# A nanobody against a divalent ion tolerance protein

The target, a divalent ion tolerance protein from Sphingomonadaceae, had this sequence: MNDIALLFSTFPSRVEAERVAETVLTERLAACVNILAPCHSIYRWQGAIERGDEVPALFKTVPQLAGQLRDRIAALHPYDLPTIEAWPVSAAAAVSDWIAAETG

The starting nanobody had this one: QVQLQESGGGLVQAGGSLRLSCVASGRFSDSSYMVWFRQAPGKERKFVAAIKDDETGYAESVKGRFTISRDNAKNTVHLQMNSLKPEDTAVYYCHSVDADEGAIYWGKGTQVTVSS

Modelled complex:
């Protein structure tokens, strides 16, 4: 088992998620992006509870690129304050090898 | 192979308008996103607007005030900026990433200054 990095962010639409995904894949900052079904978000913002539909995306990269990928997703993101979470995960060696070969 | 050249920047009072243009020369694929970024003093470059085919996207802070468009020849992209605010002051960059070749292109940037 070798570590990879997962990054998670939500987008206002599938089109925006696809734009960001295609960009970071083309830049080789990520090897794979899973764009998920829409979710219903409920959150606090400026003292109120807000609601909206969003499109979640999972980005997969190598651990050493996670910070750079996070910063790039933030720069590309349509929100002023996007949430972008990152965590290390274990993957089979063949998967981590593929991710390493397709990044950097 | 591809060169991007911005124009249309300048000094404008708050509430005013500017129209930026980005001309692409050389081999240009219309299957790539054409993107405007901006960089305010002391800040990182940040997404403003993008266009691919008929689909457009906007940063939350500019939605409803800025409009991105592309001309018939598809070699020029425009950013119409209305209701400008001092926080829109930045160098505006035209940007593209060629999905087929993986090549990254940036223009030189054009300064927009919005006085209060």
């Amino acid at each position: 088992m070798n570590d990879i990095a997962l990054l998670f962010s939500t987008f206002p639409s599938r089109v925006e998620a696809e734009r960001v995904a295609e960009t970071v894949l083309t830049e080789r900052l990520a090897a794979c992006v899973n764009i998920l079904a829409p979710c219903h978000s409920i959150y606090r913002w400026q003292g109120a509870i807000e609601r909206g539909d969003e499109v979640p995306a999972l980005f997969k990269t190598v651990p050493q690129l996670a910070g750079q990928l996070r910063d790039r997703i933030a720069a590309l993101h349509p929100y002023d304050l996007p949430t972008i979470e990152a965590w290390p995960v274990s993957a089979a060696a063949a998967v981590s090898d593929w991710i390493a070969a397709e990044t950097g | 192979q591809v060169q991007l050249q911005e124009s249309g920047g300048g000094l404008v009072q708050a509430g005013g308008s500017l129209r930026l243009s980005c001309v692409a020369s050389g081999r240009f694929s219309d299957s790539s996103y054409m993107v405007w970024f901006r960089q305010a003093p002391g800040k990182e470059r940040k997404f403003v607007a993008a266009i691919k085919d008929d689909e457009t996207g906007y940063a939350e802070s500019v939605k409803g005030r800025f409009t991105i468009s592309r001309d018939n020849a598809k070699n020029t992209v425009h950013l119409q900026m209305n209701s400008l605010k001092p926080e829109d002051t930045a160098v505006y960059y035209c940007h593209s990433v060629d999905a087929d070749e993986g090549a990254i292109y940036w223009g030189k940037g054009t300064q927009v200054t919005v006085s209060s």

The site on the target comprised a helical stretch from Val15 to Glu27, a second from Arg72 to Leu76, and the loop from His77 to Asp80. It mixed charged side chains with nonpolar ones such as Val15, Leu76 and Pro78. Residues were numbered sequentially along each chain, not by an antibody scheme.

Every structure, and every verdict on whether an edit helped binding, came from computation rather than measurement. Each variant was built on the running best and compared with it.

## CDR1 and CDR2 along the first helix

We began with p.Tyr33Asn/p.Lys52Ile/p.Ala59Pro, which was strongly disfavored by the calculation. In the starting nanobody, Tyr33 rested against the target's Arg19, Lys52 formed a salt bridge with its Glu22, and Ala59 grazed its Pro78. The variant could not be placed reliably on the target. Losing a ring and a charge while stiffening the backbone offered several explanations, which we could not separate.

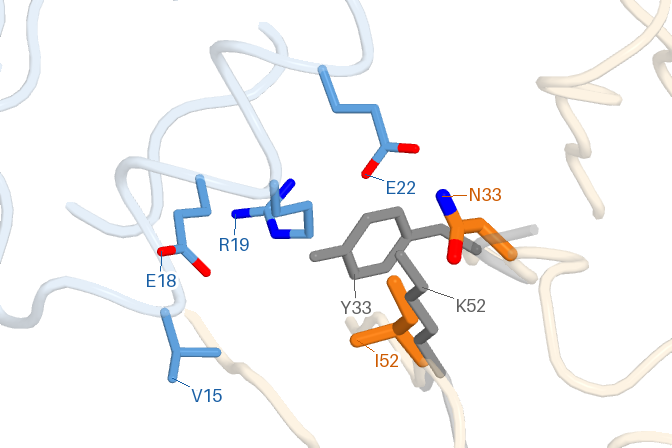
Edits p.Tyr33Asn/p.Lys52Ile, overlaid on the earlier pose near target Arg19 and Glu22, with old side chains gray, new ones orange and target residues blue. Only one of the repeated predictions is pictured each time, with dashes for its possible hydrogen bonds; only those that persist from model to model count as bonds in the text.

With p.Tyr33Pro alone, predicted affinity also decreased sharply, and no dependable pose emerged. An aromatic ring can lie along the flat end and hydrocarbon stem of an arginine. Proline probably could not reach the target's Arg19 in that way, and it may also have strained the backbone.

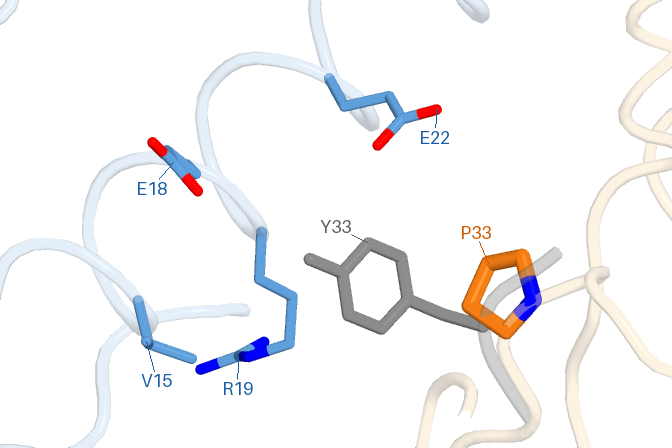
Edit p.Tyr33Pro, overlaid on the earlier pose beside target Val15, Glu18, Arg19 and Glu22.

The edit p.Tyr58Phe left predicted affinity essentially unchanged. The binder's Tyr58 had made a backbone hydrogen bond with the target's Glu16, whereas phenylalanine only brushed Glu16 and Pro78. That bond apparently contributed little. The starting design remained the running best.

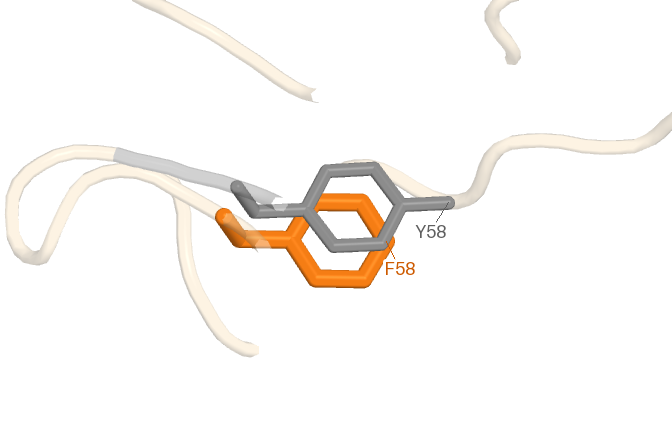
Edit p.Tyr58Phe, with no target residue near enough to be drawn.

Next came p.Tyr33Lys/p.Ala59Asp/p.Ala99Leu, far inferior by the score. The two alanines had made only glancing contacts, Ala59 with the target's Pro78 and Ala99 with its Glu22 and Thr26. Lysine in place of the ring would have brought a positive charge toward the target's Arg19, but with no trustworthy complex and three simultaneous edits, the cause stayed open.

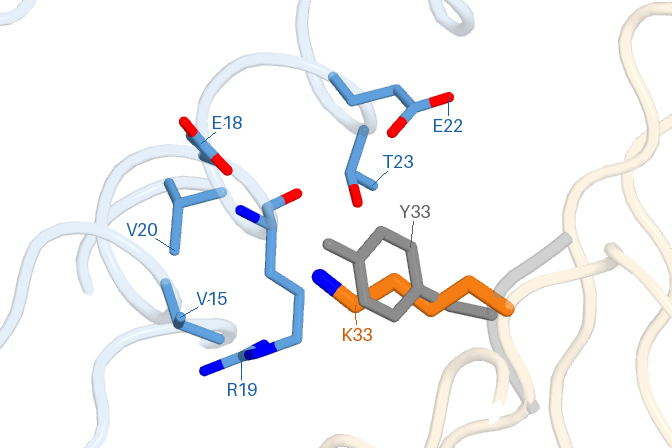
Edit p.Tyr33Lys, overlaid on the earlier pose near target Glu18, Arg19 and Glu22.

The calculation heavily disfavored p.Lys52His/p.Glu55Gly/p.Tyr58Arg as well. All three CDR2 residues had engaged the target: Lys52 at Glu22, Glu55 against Val15, and Tyr58 at Glu16. Histidine is shorter than lysine and mostly uncharged, and glycine has no side chain to pack, so these losses together may explain why no convincing pose was found.

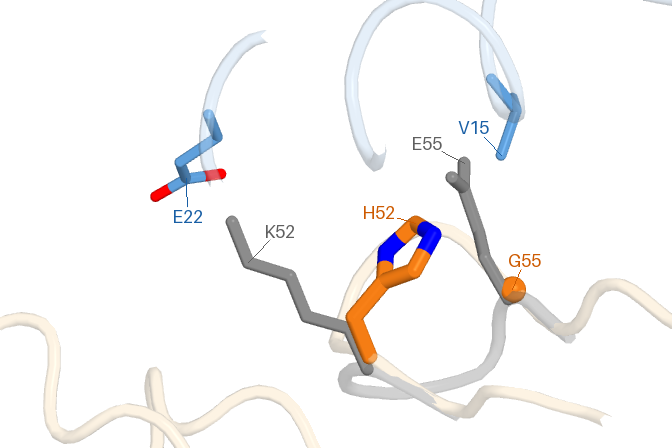
Edits p.Lys52His/p.Glu55Gly, overlaid on the earlier pose beside target Val15 and Glu22.

For p.Tyr33Val/p.Lys52His/p.Val97Asp, predicted affinity decreased steeply. Besides removing the ring and the lysine, this variant put an acid where the binder's Val97 had packed against the target's Thr26, on a helix already rich in glutamates. Its placement was uncertain, and no single edit could be blamed.

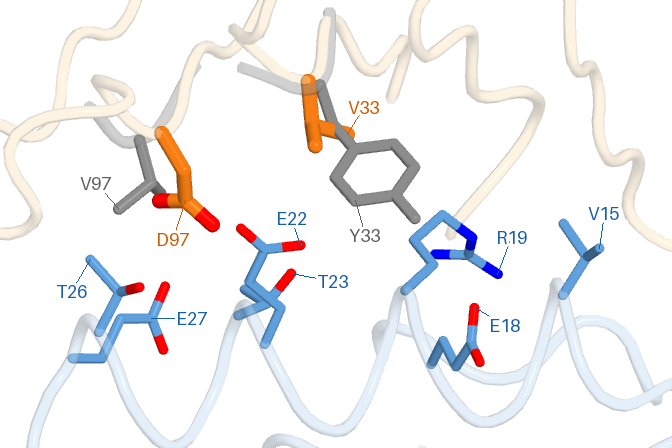
Edits p.Tyr33Val/p.Val97Asp, overlaid on the earlier pose along the target helix from Val15 to Glu27.

With p.Tyr33Phe, predicted affinity increased, and this variant became the running best. The ring kept its contact with the target's Arg19 and now packed against Val15 too. Dropping the hydroxyl plausibly let it settle more closely onto nonpolar surface. Elsewhere, the binder's Ser61 gained a backbone hydrogen bond with the target's Asp80, while its Lys46 lost hydrogen bonds to the backbone of the target's His77 and Tyr79.

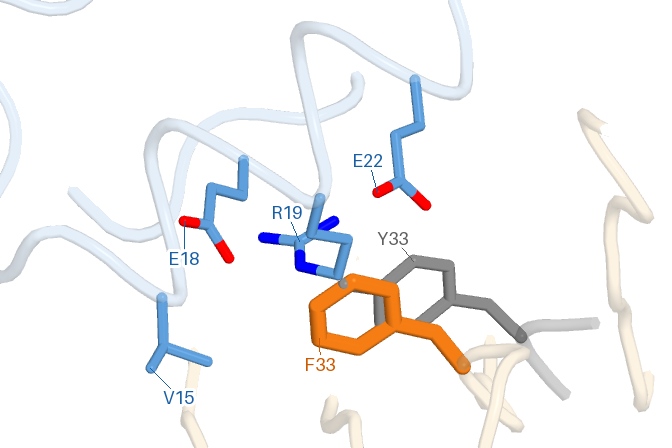
Edit p.Tyr33Phe beside target Val15, Glu18, Arg19 and Glu22.

## The Pro78 loop and the CDR3 edge

On that background, p.Ala59Thr was markedly inferior by the score. Alanine had skimmed the target's Pro78, and threonine did no more than skim Pro78 and Asp80. Meanwhile the bond between the binder's Ser61 and the target's Asp80 disappeared. A branched side chain may have disturbed the local fit, although such light contacts hardly explained so large a drop.

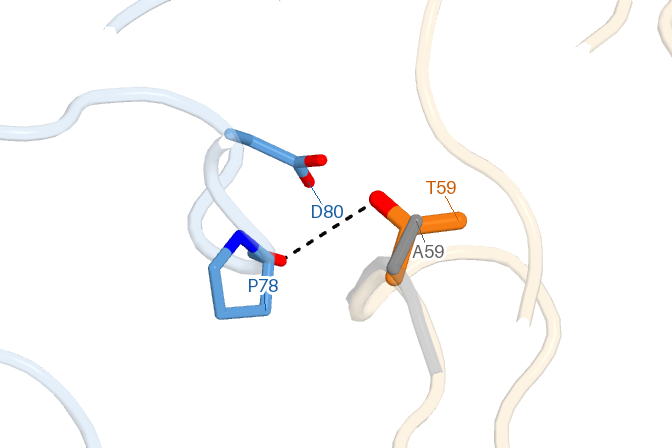
Edit p.Ala59Thr next to target Pro78 and Asp80.

In CDR3, p.Ile104Gln was disfavored by the calculation. Isoleucine had packed against the target's Thr26 and Glu27. Glutamine kept the contact with Glu27 and added a hydrogen bond to it, but gave up Thr26. An exposed hydrogen bond competes with water, and this one probably did not repay the lost nonpolar packing.

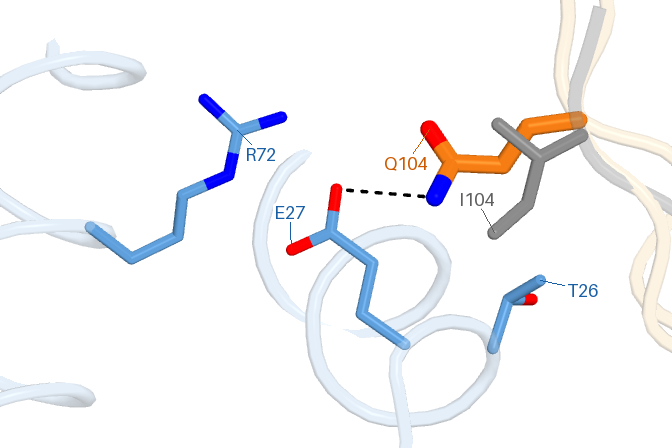
Edit p.Ile104Gln near target Thr26, Glu27 and Arg72.

Predicted affinity likewise decreased with p.Ala99Gln. Where alanine had lightly touched the target's Thr26, glutamine packed against its Glu22. The binder's Lys52, only loosely engaged in the running best, regained its salt bridge with Glu22, but Ser61 lost its bond to the target's Asp80. These mixed changes gave no clear reason for the decline.

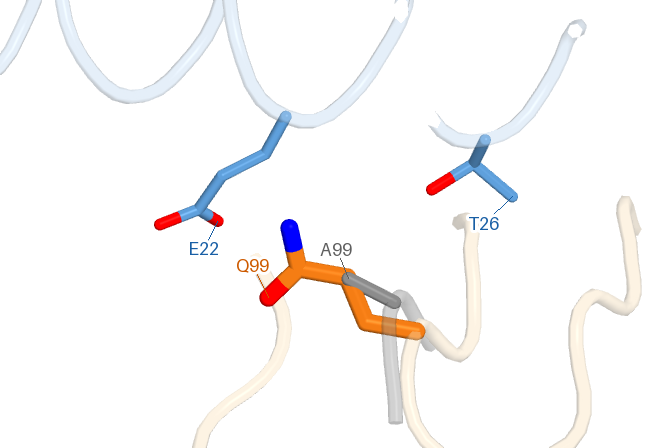
Edit p.Ala99Gln beside target Glu22 and Thr26.

## Charges around Glu18, Arg19 and Glu22

The edit p.Phe33Glu was strongly disfavored by the calculation. Phenylalanine had covered the target's Val15 and Arg19, and with glutamate no reliable pose remained. An acid might seem a natural partner for arginine, but the target's Glu18 and Glu22 flanked this one. The result suggested that the spot called for a broad nonpolar face.

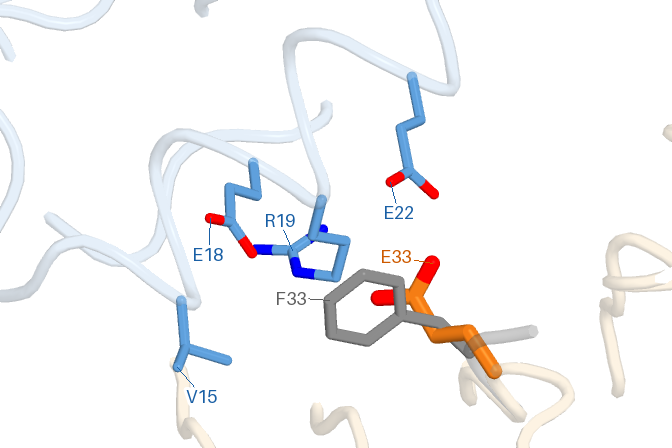
Edit p.Phe33Glu, overlaid on the earlier pose near target Val15, Glu18, Arg19 and Glu22.

The variant p.Ser31Asn/p.Lys52Arg/p.Gly102Asp was superior by the score, and all three edits were carried into the new running best. Lys52 had only grazed the target's Glu22, whereas arginine formed salt bridges with both Glu18 and Glu22, as its wide, charged tip allows. Asn31 just reached the target's Glu22, where serine had no steady contact, and Asp102 brushed its Thr26 much as glycine had.

The binder's Phe33 also gained packing on the target's Glu18, while Ser61 lost its bond to the target's Asp80 and Val97 came off its Thr26. Arginine was the most plausible contributor, but no variant tested it alone.

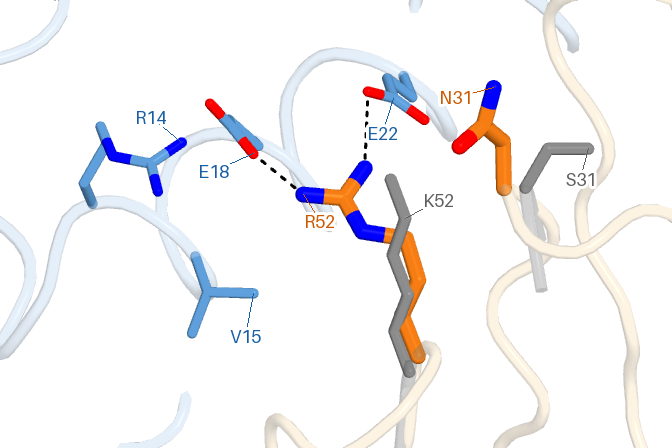
Edits p.Lys52Arg/p.Ser31Asn near target Arg14, Val15, Glu18 and Glu22.

## From CDR2 to CDR3 around the rim

With p.Gly57Arg, predicted affinity decreased greatly. The binder's Gly57 had lain in faint contact with the target's Glu16. Arginine offered a complementary charge, yet the variant had no credible pose. There may have been too little room for a side chain, or the backbone may have needed glycine's flexibility.

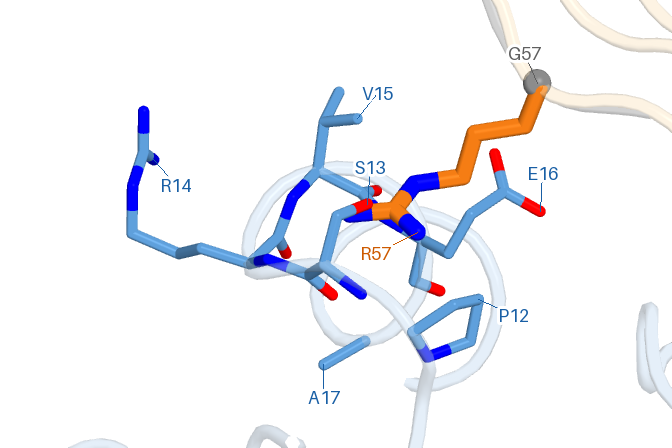
Edit p.Gly57Arg, overlaid on the earlier pose by the target segment from Pro12 to Ala17.

The combination p.Gly57Asp/p.Tyr58Arg/p.Ala103Val was much inferior by the score. The nanobody adopted a different pose, with Asp57 packing on the target's Ser13 and hydrogen bonding to the backbone of its Arg14. Tyr58 and Ala103 had lightly touched the target's Pro78 and Thr26, respectively, and their replacements held no steady contact. The new interactions apparently did not compensate for leaving the earlier arrangement.

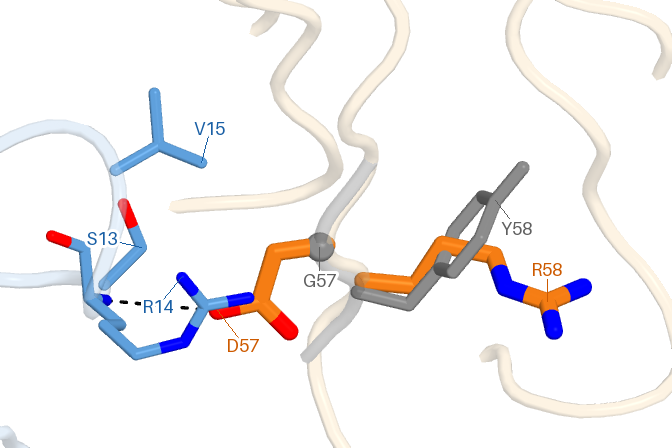
Edits p.Gly57Asp/p.Tyr58Arg near target Ser13, Arg14 and Val15, with the old binder overlaid on the new pose.

Then came p.Phe33Asp/p.Gly57Thr/p.Tyr58Lys, which the calculation heavily disfavored. It removed the ring from the target's Val15, Glu18 and Arg19, and replaced two residues that had grazed its Glu16 and Pro78. The complex could not be modelled with confidence. That agreed with the single edits p.Phe33Glu and p.Gly57Arg, without showing which position mattered more.

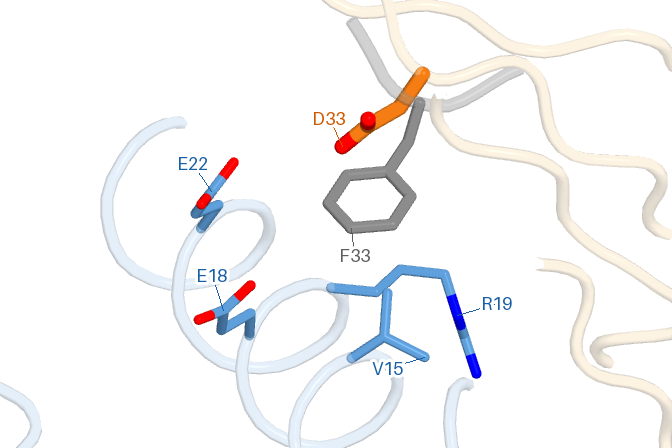
Edit p.Phe33Asp, overlaid on the earlier pose beside target Val15, Glu18, Arg19 and Glu22.

When p.Ile104Gln was tried on this newer background, predicted affinity decreased sharply. Isoleucine's packing on the target's Thr26 and Glu27 was gone, and glutamine instead hydrogen bonded to the backbone of its Ala75, on the other helix. In both backgrounds, then, a new hydrogen bond seemed a poor exchange for nonpolar contact.

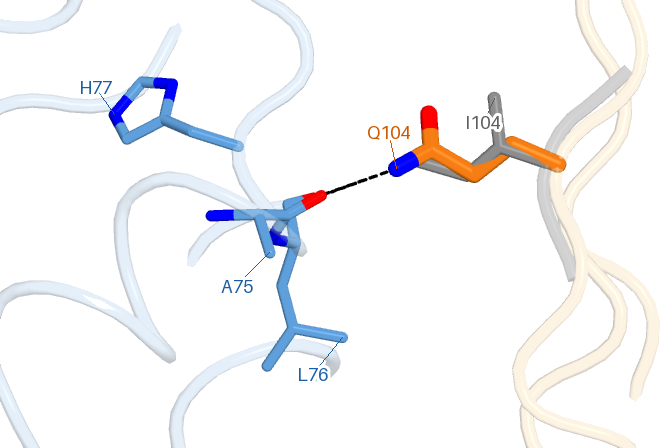
Edit p.Ile104Gln near target Ala75, Leu76 and His77, with the old binder overlaid on the new pose.

The edit p.Ala59Val was inferior by the score. Valine packed against the target's Pro78, which alanine had merely skimmed, so the contacts alone did not explain the loss. Valine and threonine both branch close to the backbone, which suggested that this position tolerated such bulk poorly.

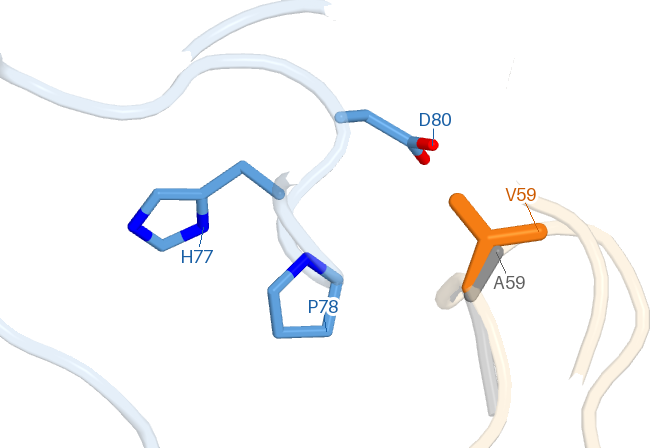
Edit p.Ala59Val beside target His77, Pro78 and Asp80.

## The interface as a whole

The best design overall carried p.Ser31Asn/p.Tyr33Phe/p.Lys52Arg/p.Gly102Asp. It was far superior to the start by the score, and its interface was predicted with confidence.

Its sequence was: QVQLQESGGGLVQAGGSLRLSCVASGRFSDNSFMVWFRQAPGKERKFVAAIRDDETGYAESVKGRFTISRDNAKNTVHLQMNSLKPEDTAVYYCHSVDADEDAIYWGKGTQVTVSS

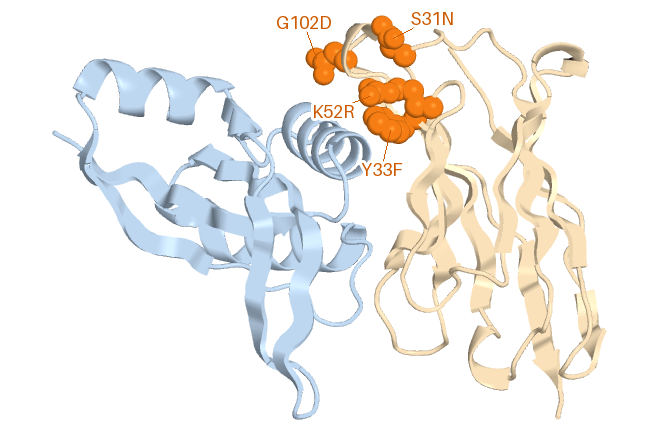
The final complex, with the target pale blue, the binder pale orange, and side chains that differ from the start as orange spheres.

Along the first helix, the predictions favored an aromatic ring at binder position 33, with phenylalanine ahead of tyrosine, lying over the target's Val15, Glu18 and Arg19. The preferred design also had a long cation at 52, an arginine bridging the target's Glu18 and Glu22, though its separate contribution was untested. Nonpolar isoleucine was favored at 104, against the target's Thr26 and Glu27. Between them, the binder's Val97 and Ala99 packed on the target's Thr23 and Glu22, while its Glu55 rested on the target's Val15.

The framework, never edited, held the rest of the site. The binder's Phe37 and Phe47 covered the target's Leu76, and Phe47 also reached its Arg19 and Pro78. The binder's Phe47 and Glu60 paired backbone to backbone with the target's Ala75 and Pro78, respectively.

The predictions favored keeping glycine at binder position 57 and alanine at 59, and accepted either tyrosine or phenylalanine at 58. They argued against giving up the ring at 33, adding branched side chains at 59, or placing glutamine at 99 or 104, even where a new contact appeared.